# Design review: a nanobody against a bacterial HPt domain-containing protein

Target: MLKGPPSESGRFRKRKPASDTGNKIRPINFERAITVFDGDETFLRKLLKDFLKNAEGQIQNIRQGISDKNPEIVWREAHSVKGSAMNLTANNLSDLAFELEKIGKSGILEGSAEVLEKLETAFYCLKTYVKDKFEEPKKRGADHENPDCR

Starting nanobody: QVQLVESGGSLVQPGGSLRLSCAASGRTSDIPVQGWFRQAPGKEREFVAAIISFSNVANYADSAKGRFTLSRDNTKNTVYLQMNSLKPDDTAVYYCAASGGIYSVRKPGGYDYWGQGTQVTVSS

Predicted structure:
């Protein structure tokens, strides 16, 4: 009985994922993100803007992949969204992308449309949060007070 | 496992230019950040620049801004550091670094993988 890779074992301390509801639904852990980038909010803002543009296209590709019954497109795009979102501390978005990655890798796309809807909602919430965080409130847009994200 | 190989270090005159390269190989599909650090004799390793793979946005130390440009070849997991207007104070061993996650962009402790370094010497 060898101790091989770490990863294993009966840990009794439970870590709940940032999971489902309530006021823990911040689309990004901004305090942690800003620490990772050494307090450079301008740099983080540029990164978030580029991420949102790229992810929007990737999510559209996932939708098309589901429509075309192409599991490989689904898991490849979802894998990319998962990684980028995780590195930006957008953990809810990353978890949903991981669900789609798993579905795509199974080769069976049943259930994927429902997960995609959740992913699209999480993405909308992230976009709104980033806009509110880095743009002054009430500049030019109606702020819904995030009714869909709480 | 990721291996990093720097190249391009040389002796140059003040005011000259030099281009460093860092090629990553191995399991490179999950490398969201690559960067450069440098260490002069008797000094601590200091941040120079880093680039985020999903964005092509680079972060620079103040000493590098305006003179150095970091770029990435998206097809090769290779970053390039173009150094212009070199000064004697830029003399150092330059290290390429990379990480499998973004933990801290400007600190050595945020990076998992390191190259062996390439010497840059700026001297008359």
């Amino acid at each position: 009985m060898l101790k091989g890779p770490p990863s294993e074992s009966g840990r009794f301390r439970k870590r709940k994922p940032a999971s489902d509801t309530g006021n823990k639904i911040r689309p990004i852990n901004f305090e942690r993100a800003i620490t990772v980038f050494d307090g450079d909010e301008t740099f983080l803002r540029k990164l978030l803007k580029d991420f949102l543009k790229n992810a929007e296209g990737q999510i559209q590709n996932i939708r098309q992949g589901i429509s075309d019954k192409n599991p490989e497109i689904v898991w490849r795009e979802a894998h990319s969204v998962k990684g980028s979102a995780m590195n930006l501390t957008a953990n809810n978005l990353s978890d949903l992308a991981f669900e789609l990655e798993k579905i795509g890798k199974s080769g069976i796309l049943e259930g994927s449309a429902e997960v995609l809807e959740k992913l699209e909602t999480a993405f909308y919430c992230l976009k709104t949060y980033v806009k509110d965080k880095f743009e002054e409130p009430k500049k030019r847009g109606a702020d819904h007070e995030n009714p869909d994200c709480r | 496992q990721v291996q990093l190989v720097e190249s391009g270090g040389s002796l140059v005159q003040p005011g000259g230019s030099l281009r460093l390269s860092c090629a990553a190989s191995g399991r490179t599909s999950d490398i969201p950040v690559q960067g450069w650090f440098r260490q002069a004799p008797g000094k601590e390793r200091e941040f120079v620049a880093a680039i985020i793979s999903f964005s092509n946005v680079a972060n620079y130390a103040d000493s590098a801004k305006g003179r150095f440009t970091l770029s990435r070849d998206n097809t090769k997991n290779t970053v390039y550091l173009q150094m212009n207007s070199l000064k004697p104070d830029d003399t150092a061993v330059y290290y390429c670094a990379a990480s499998g996650g973004i933990y801290s962009v400007r600190k050595p402790g945020g990076y998992d993988y390191w190259g062996q370094g390439t010497q840059v010497t700026v001297s008359s």

The site lay mostly on the target's helices, with a hydrophobic core of V36, F37, F43, L47, F51 and L88 bordered by polar residues such as D38, D40, D50, H79 and N87. The nanobody's CDR2 covered target F43 through N54, CDR3 ran along target V36 to D38 and N87, and CDR1 reached target H79. Numbering is sequential along each chain, with no antibody scheme applied.

All structures and binding changes were computed from modelled interfaces, and none was measured.

## 1. I52V, V57Y, G101F and Y103I

In the binder's CDR2, I52 and V57 both lay against target F43 and L47, with V57 also reaching target K46. In CDR3, G101 grazed target N87 and Y103 grazed target V36. Carrying these edits, the modelled complex appeared about as stable as the starting design, which remained the running best.

In a shifted pose, V52 kept its partners, Y57 traded target F43 and L47 for D50, and F101 settled against target M86 and N87. Gains and losses may have cancelled.

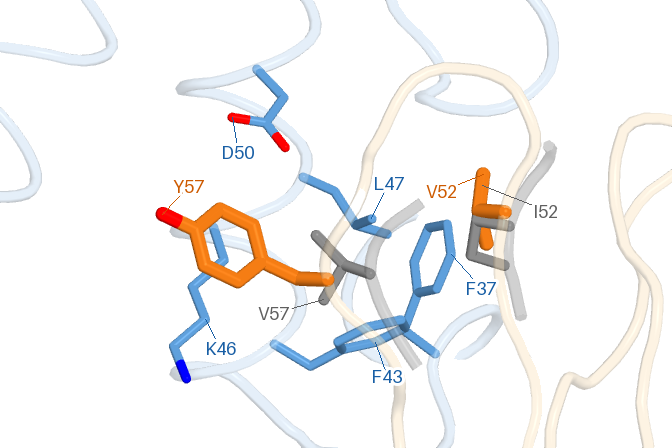
V57Y and I52V near target F43, K46, L47 and D50, with old side chains gray, new ones orange and target residues blue. Throughout, dashed lines are the polar contacts of just the one model drawn; only those that persist from model to model count as bonds in the text.

## 2. S99A and I102V

Binder S99 had no steady contact, while I102 packed against target V36, F37 and N87 and hydrogen-bonded to N87 through its backbone. Relative to the running best, the pair weakened the predicted association and was dropped.

V102 kept the same partners and A99 found none, so the contacts did not explain the decline.

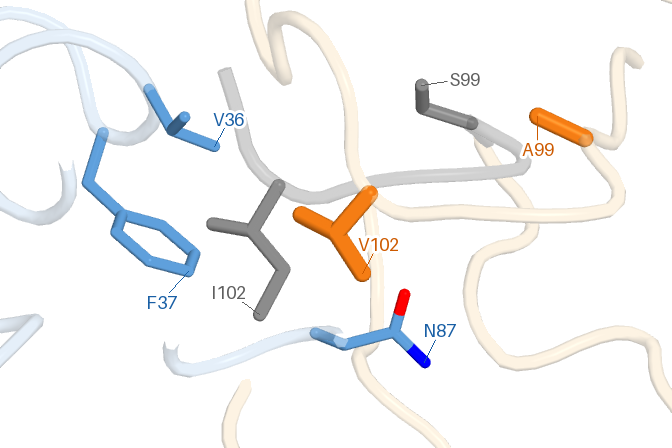
I102V and S99A, with target V36, F37 and N87.

## 3. F54Y

Binder F54, in CDR2, nestled among target F51, S84 and L88, its backbone bonded to target N54. With a hydroxyl added to this ring, the predicted outcome was a large decline, and the edit was discarded.

Y54 lost target F51 and N54 and leaned on target N87. As the binder moved, the bonds from D30 to target H79 and from I102 to target N87 broke. This largely nonpolar pocket probably could not accommodate the hydroxyl.

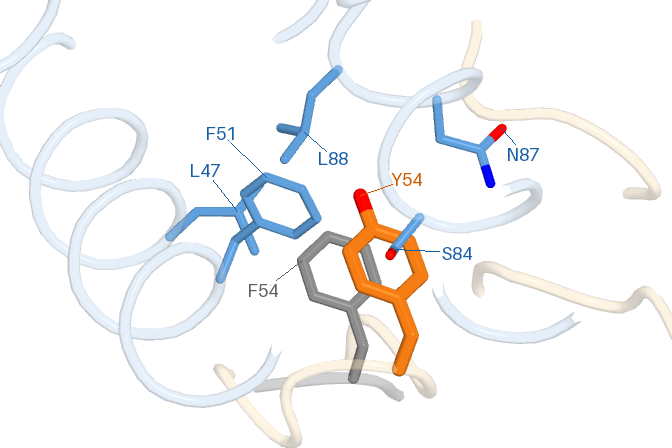
F54Y among target L47, F51, S84, N87 and L88.

## 4. G101I

Binder G101, lacking a side chain, only brushed target N87. G101I appeared to improve predicted binding, and this mutant became the running best.

The pose shifted, but I101 still only brushed target N87, leaving the gain unexplained by contacts. Replacing flexible glycine with a branched residue may have steadied CDR3.

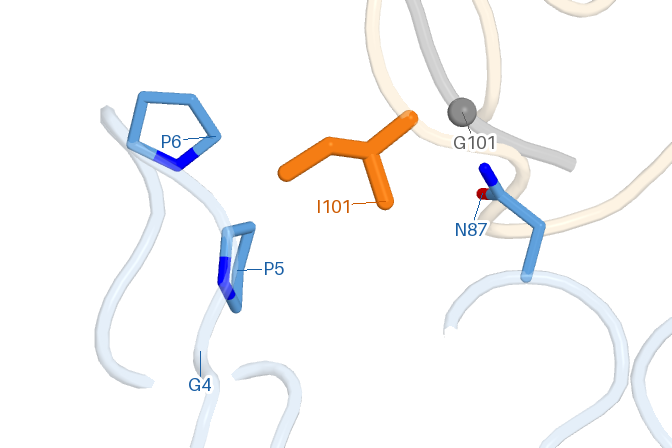
G101I, with target G4, P5, P6 and N87.

## 5. I102V

Binder I102 still rested on target V36, F37 and N87. Carrying I102V alone, the modelled complex appeared far less stable than the running best, so isoleucine stayed.

V102 merely skimmed target K3 and V36 and lost its backbone bond to target N87. In the altered pose, I52 also left target F43 and F54 lost its bond to target N54. In this background, the extra methyl group seemed to help seat the binder.

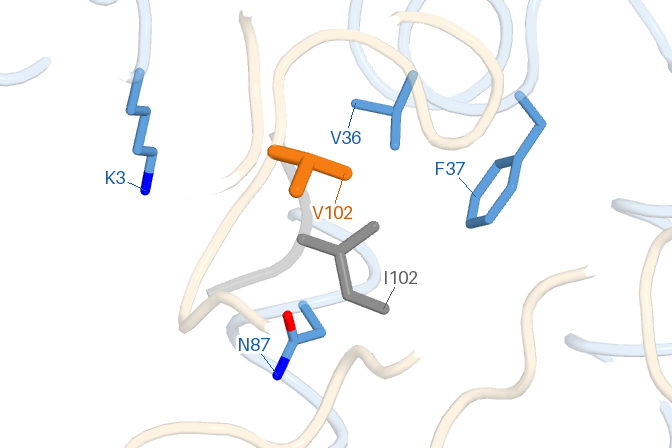
I102V, with target K3, V36, F37 and N87.

## 6. V57W, N59M, I102K and V105I

Binder V57 lay on target F43 and K46, and N59 touched target F43 while hydrogen-bonding to target D40. I102 and V105 shared target F37, with V105 paired backbone to backbone with target V36. Relative to the running best, these edits greatly weakened the predicted association and were rejected.

W57 kept only target K46, M59 lost the hydrogen bond, and both CDR3 positions came away from target F37. Charged lysine plausibly suited that greasy patch poorly, though no edit was isolated.

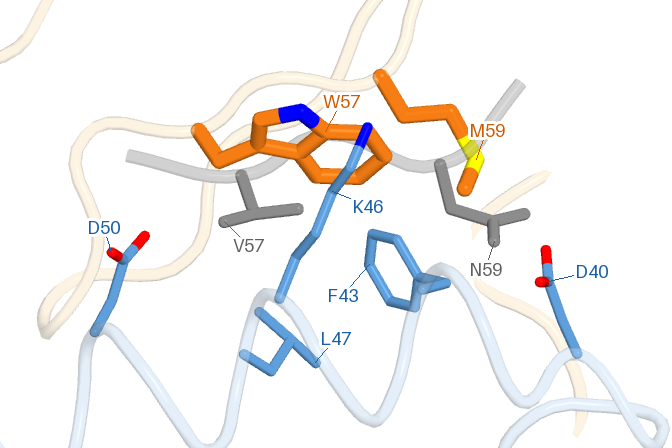
V57W and N59M, with target D40, F43, K46, L47 and D50.

## 7. I52V and S104N

Binder I52 bridged target F43 and L47, while S104 lightly touched target V36 and D38. The predicted outcome of changing both was a steep decline, and the running best stood.

V52 held only target L47, N104 gained nothing, and V105 detached from target V36 and F37. Valine at 52 had kept both partners in the first mutant, so its smaller size was not a sufficient explanation.

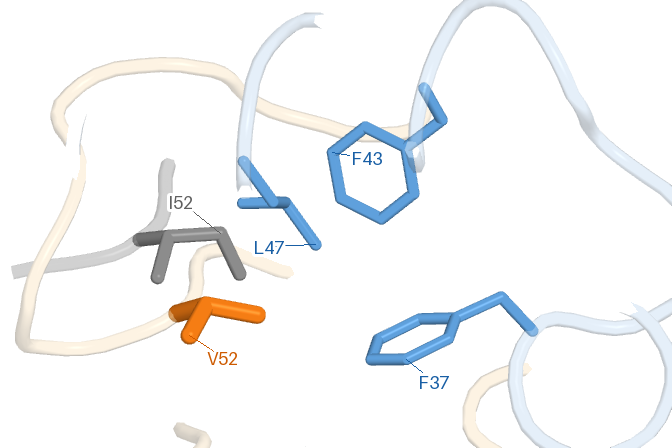
I52V beside target F37, F43 and L47.

## 8. I101T and Y103L

Binder I101 grazed target N87, and Y103 grazed target R11 and V36. Together, the edits appeared to impair predicted binding severely, and neither was kept.

Both new side chains remained peripheral, but the backbone bonds from I102 to target N87 and from V105 to target V36 disappeared. These positions may matter through the shape of CDR3.

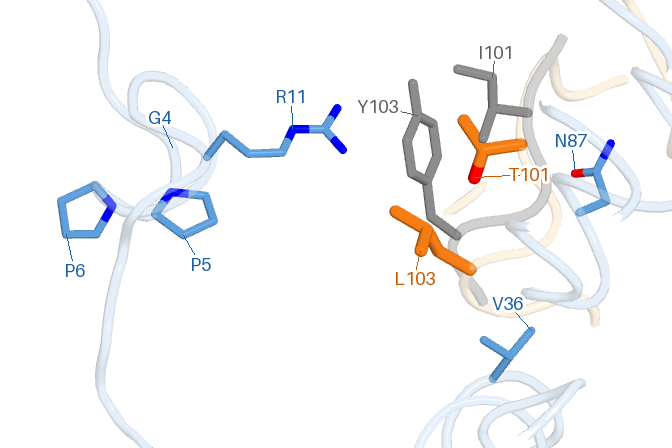
Y103L and I101T, with target R11, V36 and N87.

## 9. I52L and S104L

Binder I52 sat on target F43 and L47, with S104 at the fringe of target V36 and D38. Carrying leucine at both positions, the modelled complex appeared much less stable than the running best, which was retained.

L52 exchanged target F43 for F37, CDR1 lost its hold on target H79 and N87, and F54 left target F51. Leucine's different branching may have tilted the binder, although S104L could have contributed.

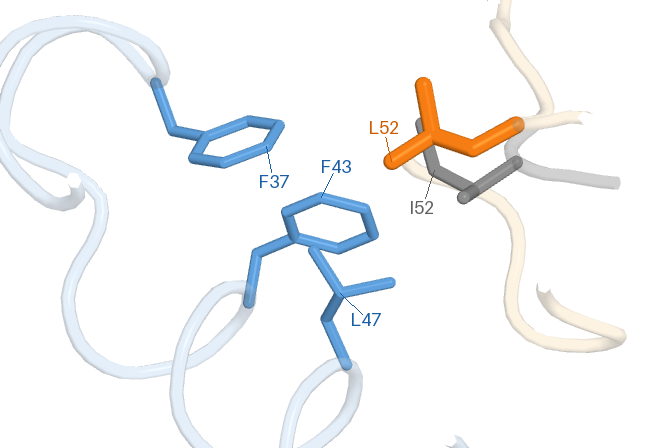
I52L beside target F37, F43 and L47.

## 10. I52A, I102T, G109E and D112E

Binder I52 and I102 covered target F43, L47, V36 and F37 between them. G109 had no steady partner, and D112 just reached target S7. Relative to the running best, this set sharply weakened the predicted association and was abandoned.

No reliable pose emerged, so new contacts could not be read. Shrinking one hydrophobic side chain and making another polar was a plausible cause.

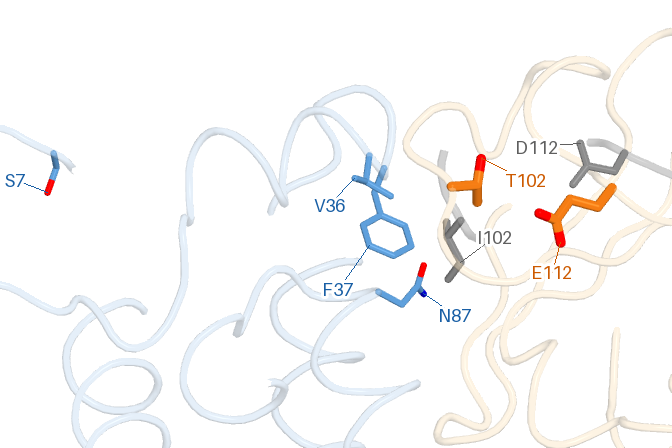
I102T and D112E, with target S7, V36, F37 and N87.

## 11. N59F and S104W

Binder N59 hydrogen-bonded to target D40 and touched target F43, while S104 skirted target V36 and D38. With aromatic rings at both positions, the predicted outcome was a large decline, and the mutant was set aside.

F59 kept target F43 but could not bond to D40. W104 and I101 met target F12, outside the main site, while P32 left target N87 and I102 left target V36. The added bulk may have pulled the binder out of register.

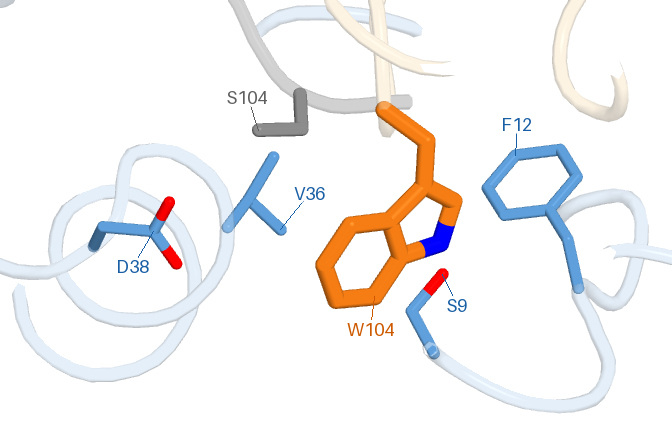
S104W, with target S9, F12, V36 and D38.

## 12. P32N and V57A

Binder P32, in CDR1, rested on target N87, and V57 on target F43 and K46. The pair appeared to improve predicted binding and joined G101I in the running best.

A57 kept both partners despite its size, and N32 lightly touched target G83, S84 and N87. The G100 backbone gained a bond to target N87, while V105 lost its pairing with target V36. Removing proline may have let the loops settle, but neither edit was tested alone.

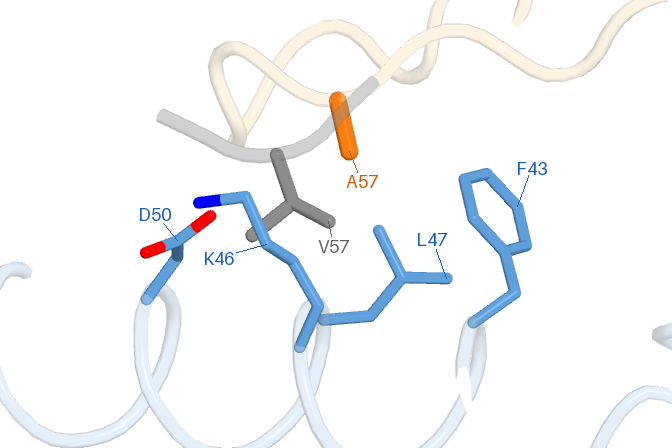
V57A, with target F43, K46, L47 and D50.

## 13. I102V and Y103R

Binder I102 held target V36, F37 and N87. Y103 now lay along target F12, R13 and K14, bonding to the K14 backbone. Carrying both edits, the modelled complex appeared about as stable as the running best, which stayed unchanged.

V102 kept only its backbone bond to target N87, and R103 merely brushed target V36. However, N32 settled on target G83 and V105 regained its pairing with target V36, perhaps offsetting those losses.

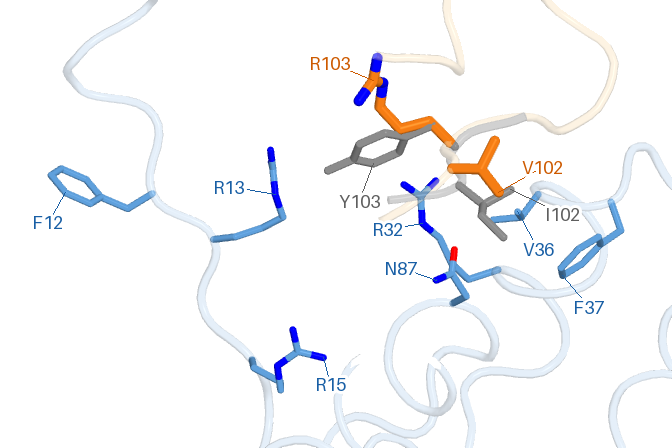
Y103R and I102V, with target F12, R13, V36, F37 and N87.

## 14. S53V, I102V, Y103R and V105L

Binder S53 had no steady contact, I102 and Y103 sat as just described, and V105 touched target F37 with its backbone bonded to target D38. Relative to the running best, these edits strengthened the predicted association, and all were carried forward.

L105 packed against target F37 and paired with the target V36 backbone, while F54 also reached target L47. V102 and R103 behaved much as in the previous mutant, pointing to S53V, V105L or both as the difference. Leucine's longer reach may have covered the patch that V102 vacated, whereas V53, still without a partner, could only have helped indirectly.

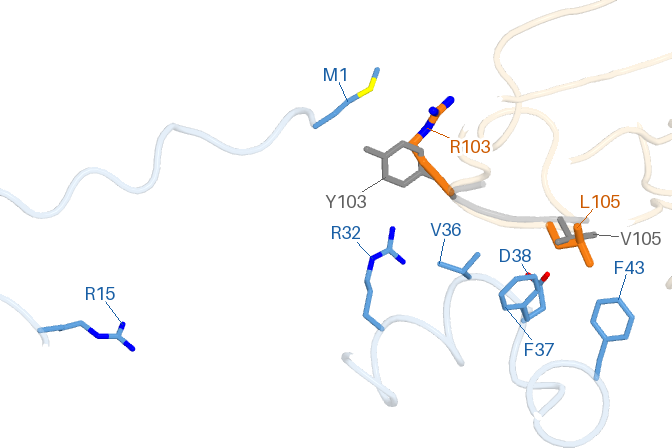
Y103R and V105L, with target R32, V36, F37, D38 and F43.

## 15. I101F

Binder I101 by now rested on target M86. With phenylalanine there, the predicted outcome was essentially no change, and isoleucine was retained.

F101 touched target N87 as well as M86, suggesting room for a ring but little benefit from one.

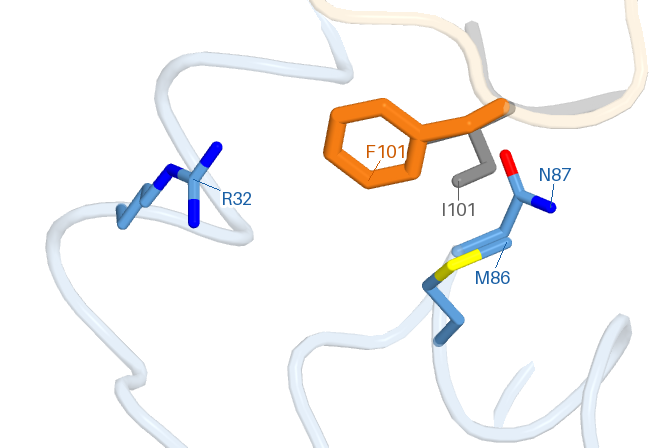
I101F, with target R32, M86 and N87.

## The best design and what the target wants

The best design was mutant 14, carrying P32N, S53V, V57A, G101I, I102V, Y103R and V105L. It had a confidently modelled interface and was predicted to bind far better than the start.

Final nanobody: QVQLVESGGSLVQPGGSLRLSCAASGRTSDINVQGWFRQAPGKEREFVAAIIVFSNAANYADSAKGRFTLSRDNTKNTVYLQMNSLKPDDTAVYYCAASGIVRSLRKPGGYDYWGQGTQVTVSS

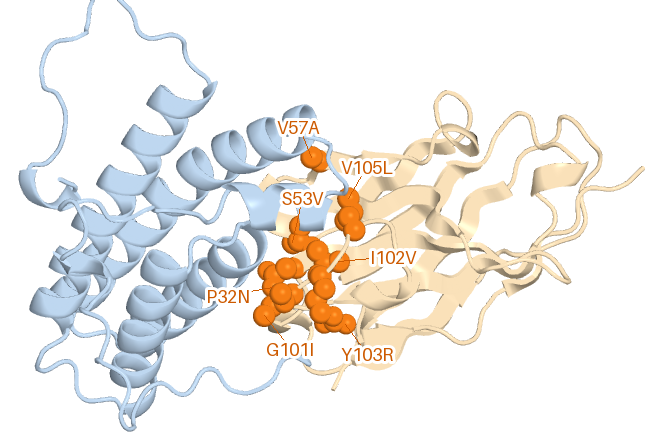
The whole final complex, with the target pale blue, the binder pale orange and side chains that differ from the start as orange spheres.

The predictions favored a hydrophobic CDR2, with isoleucine at 52 across target F43 and L47 and phenylalanine at 54 among target L47, F51, S84 and L88. Alanine sufficed at 57. Around this core, binder D30 bonded to target H79, and S55 to target D50.

In CDR3, they favored a sizeable hydrophobic residue at 101 beside target M86 and aliphatic cover for target F37, finally supplied by L105. Backbone bonds ran from binder 100 and 102 to target N87, from 105 to target V36, and from 106 to target D38.

The clearest edit to avoid was F54Y. I102V was costly alone and tolerated only alongside other edits. Polar residues at 101 or 102, and replacements of N59 or S104, also accompanied large predicted losses, though always in combinations that left the individual blame uncertain.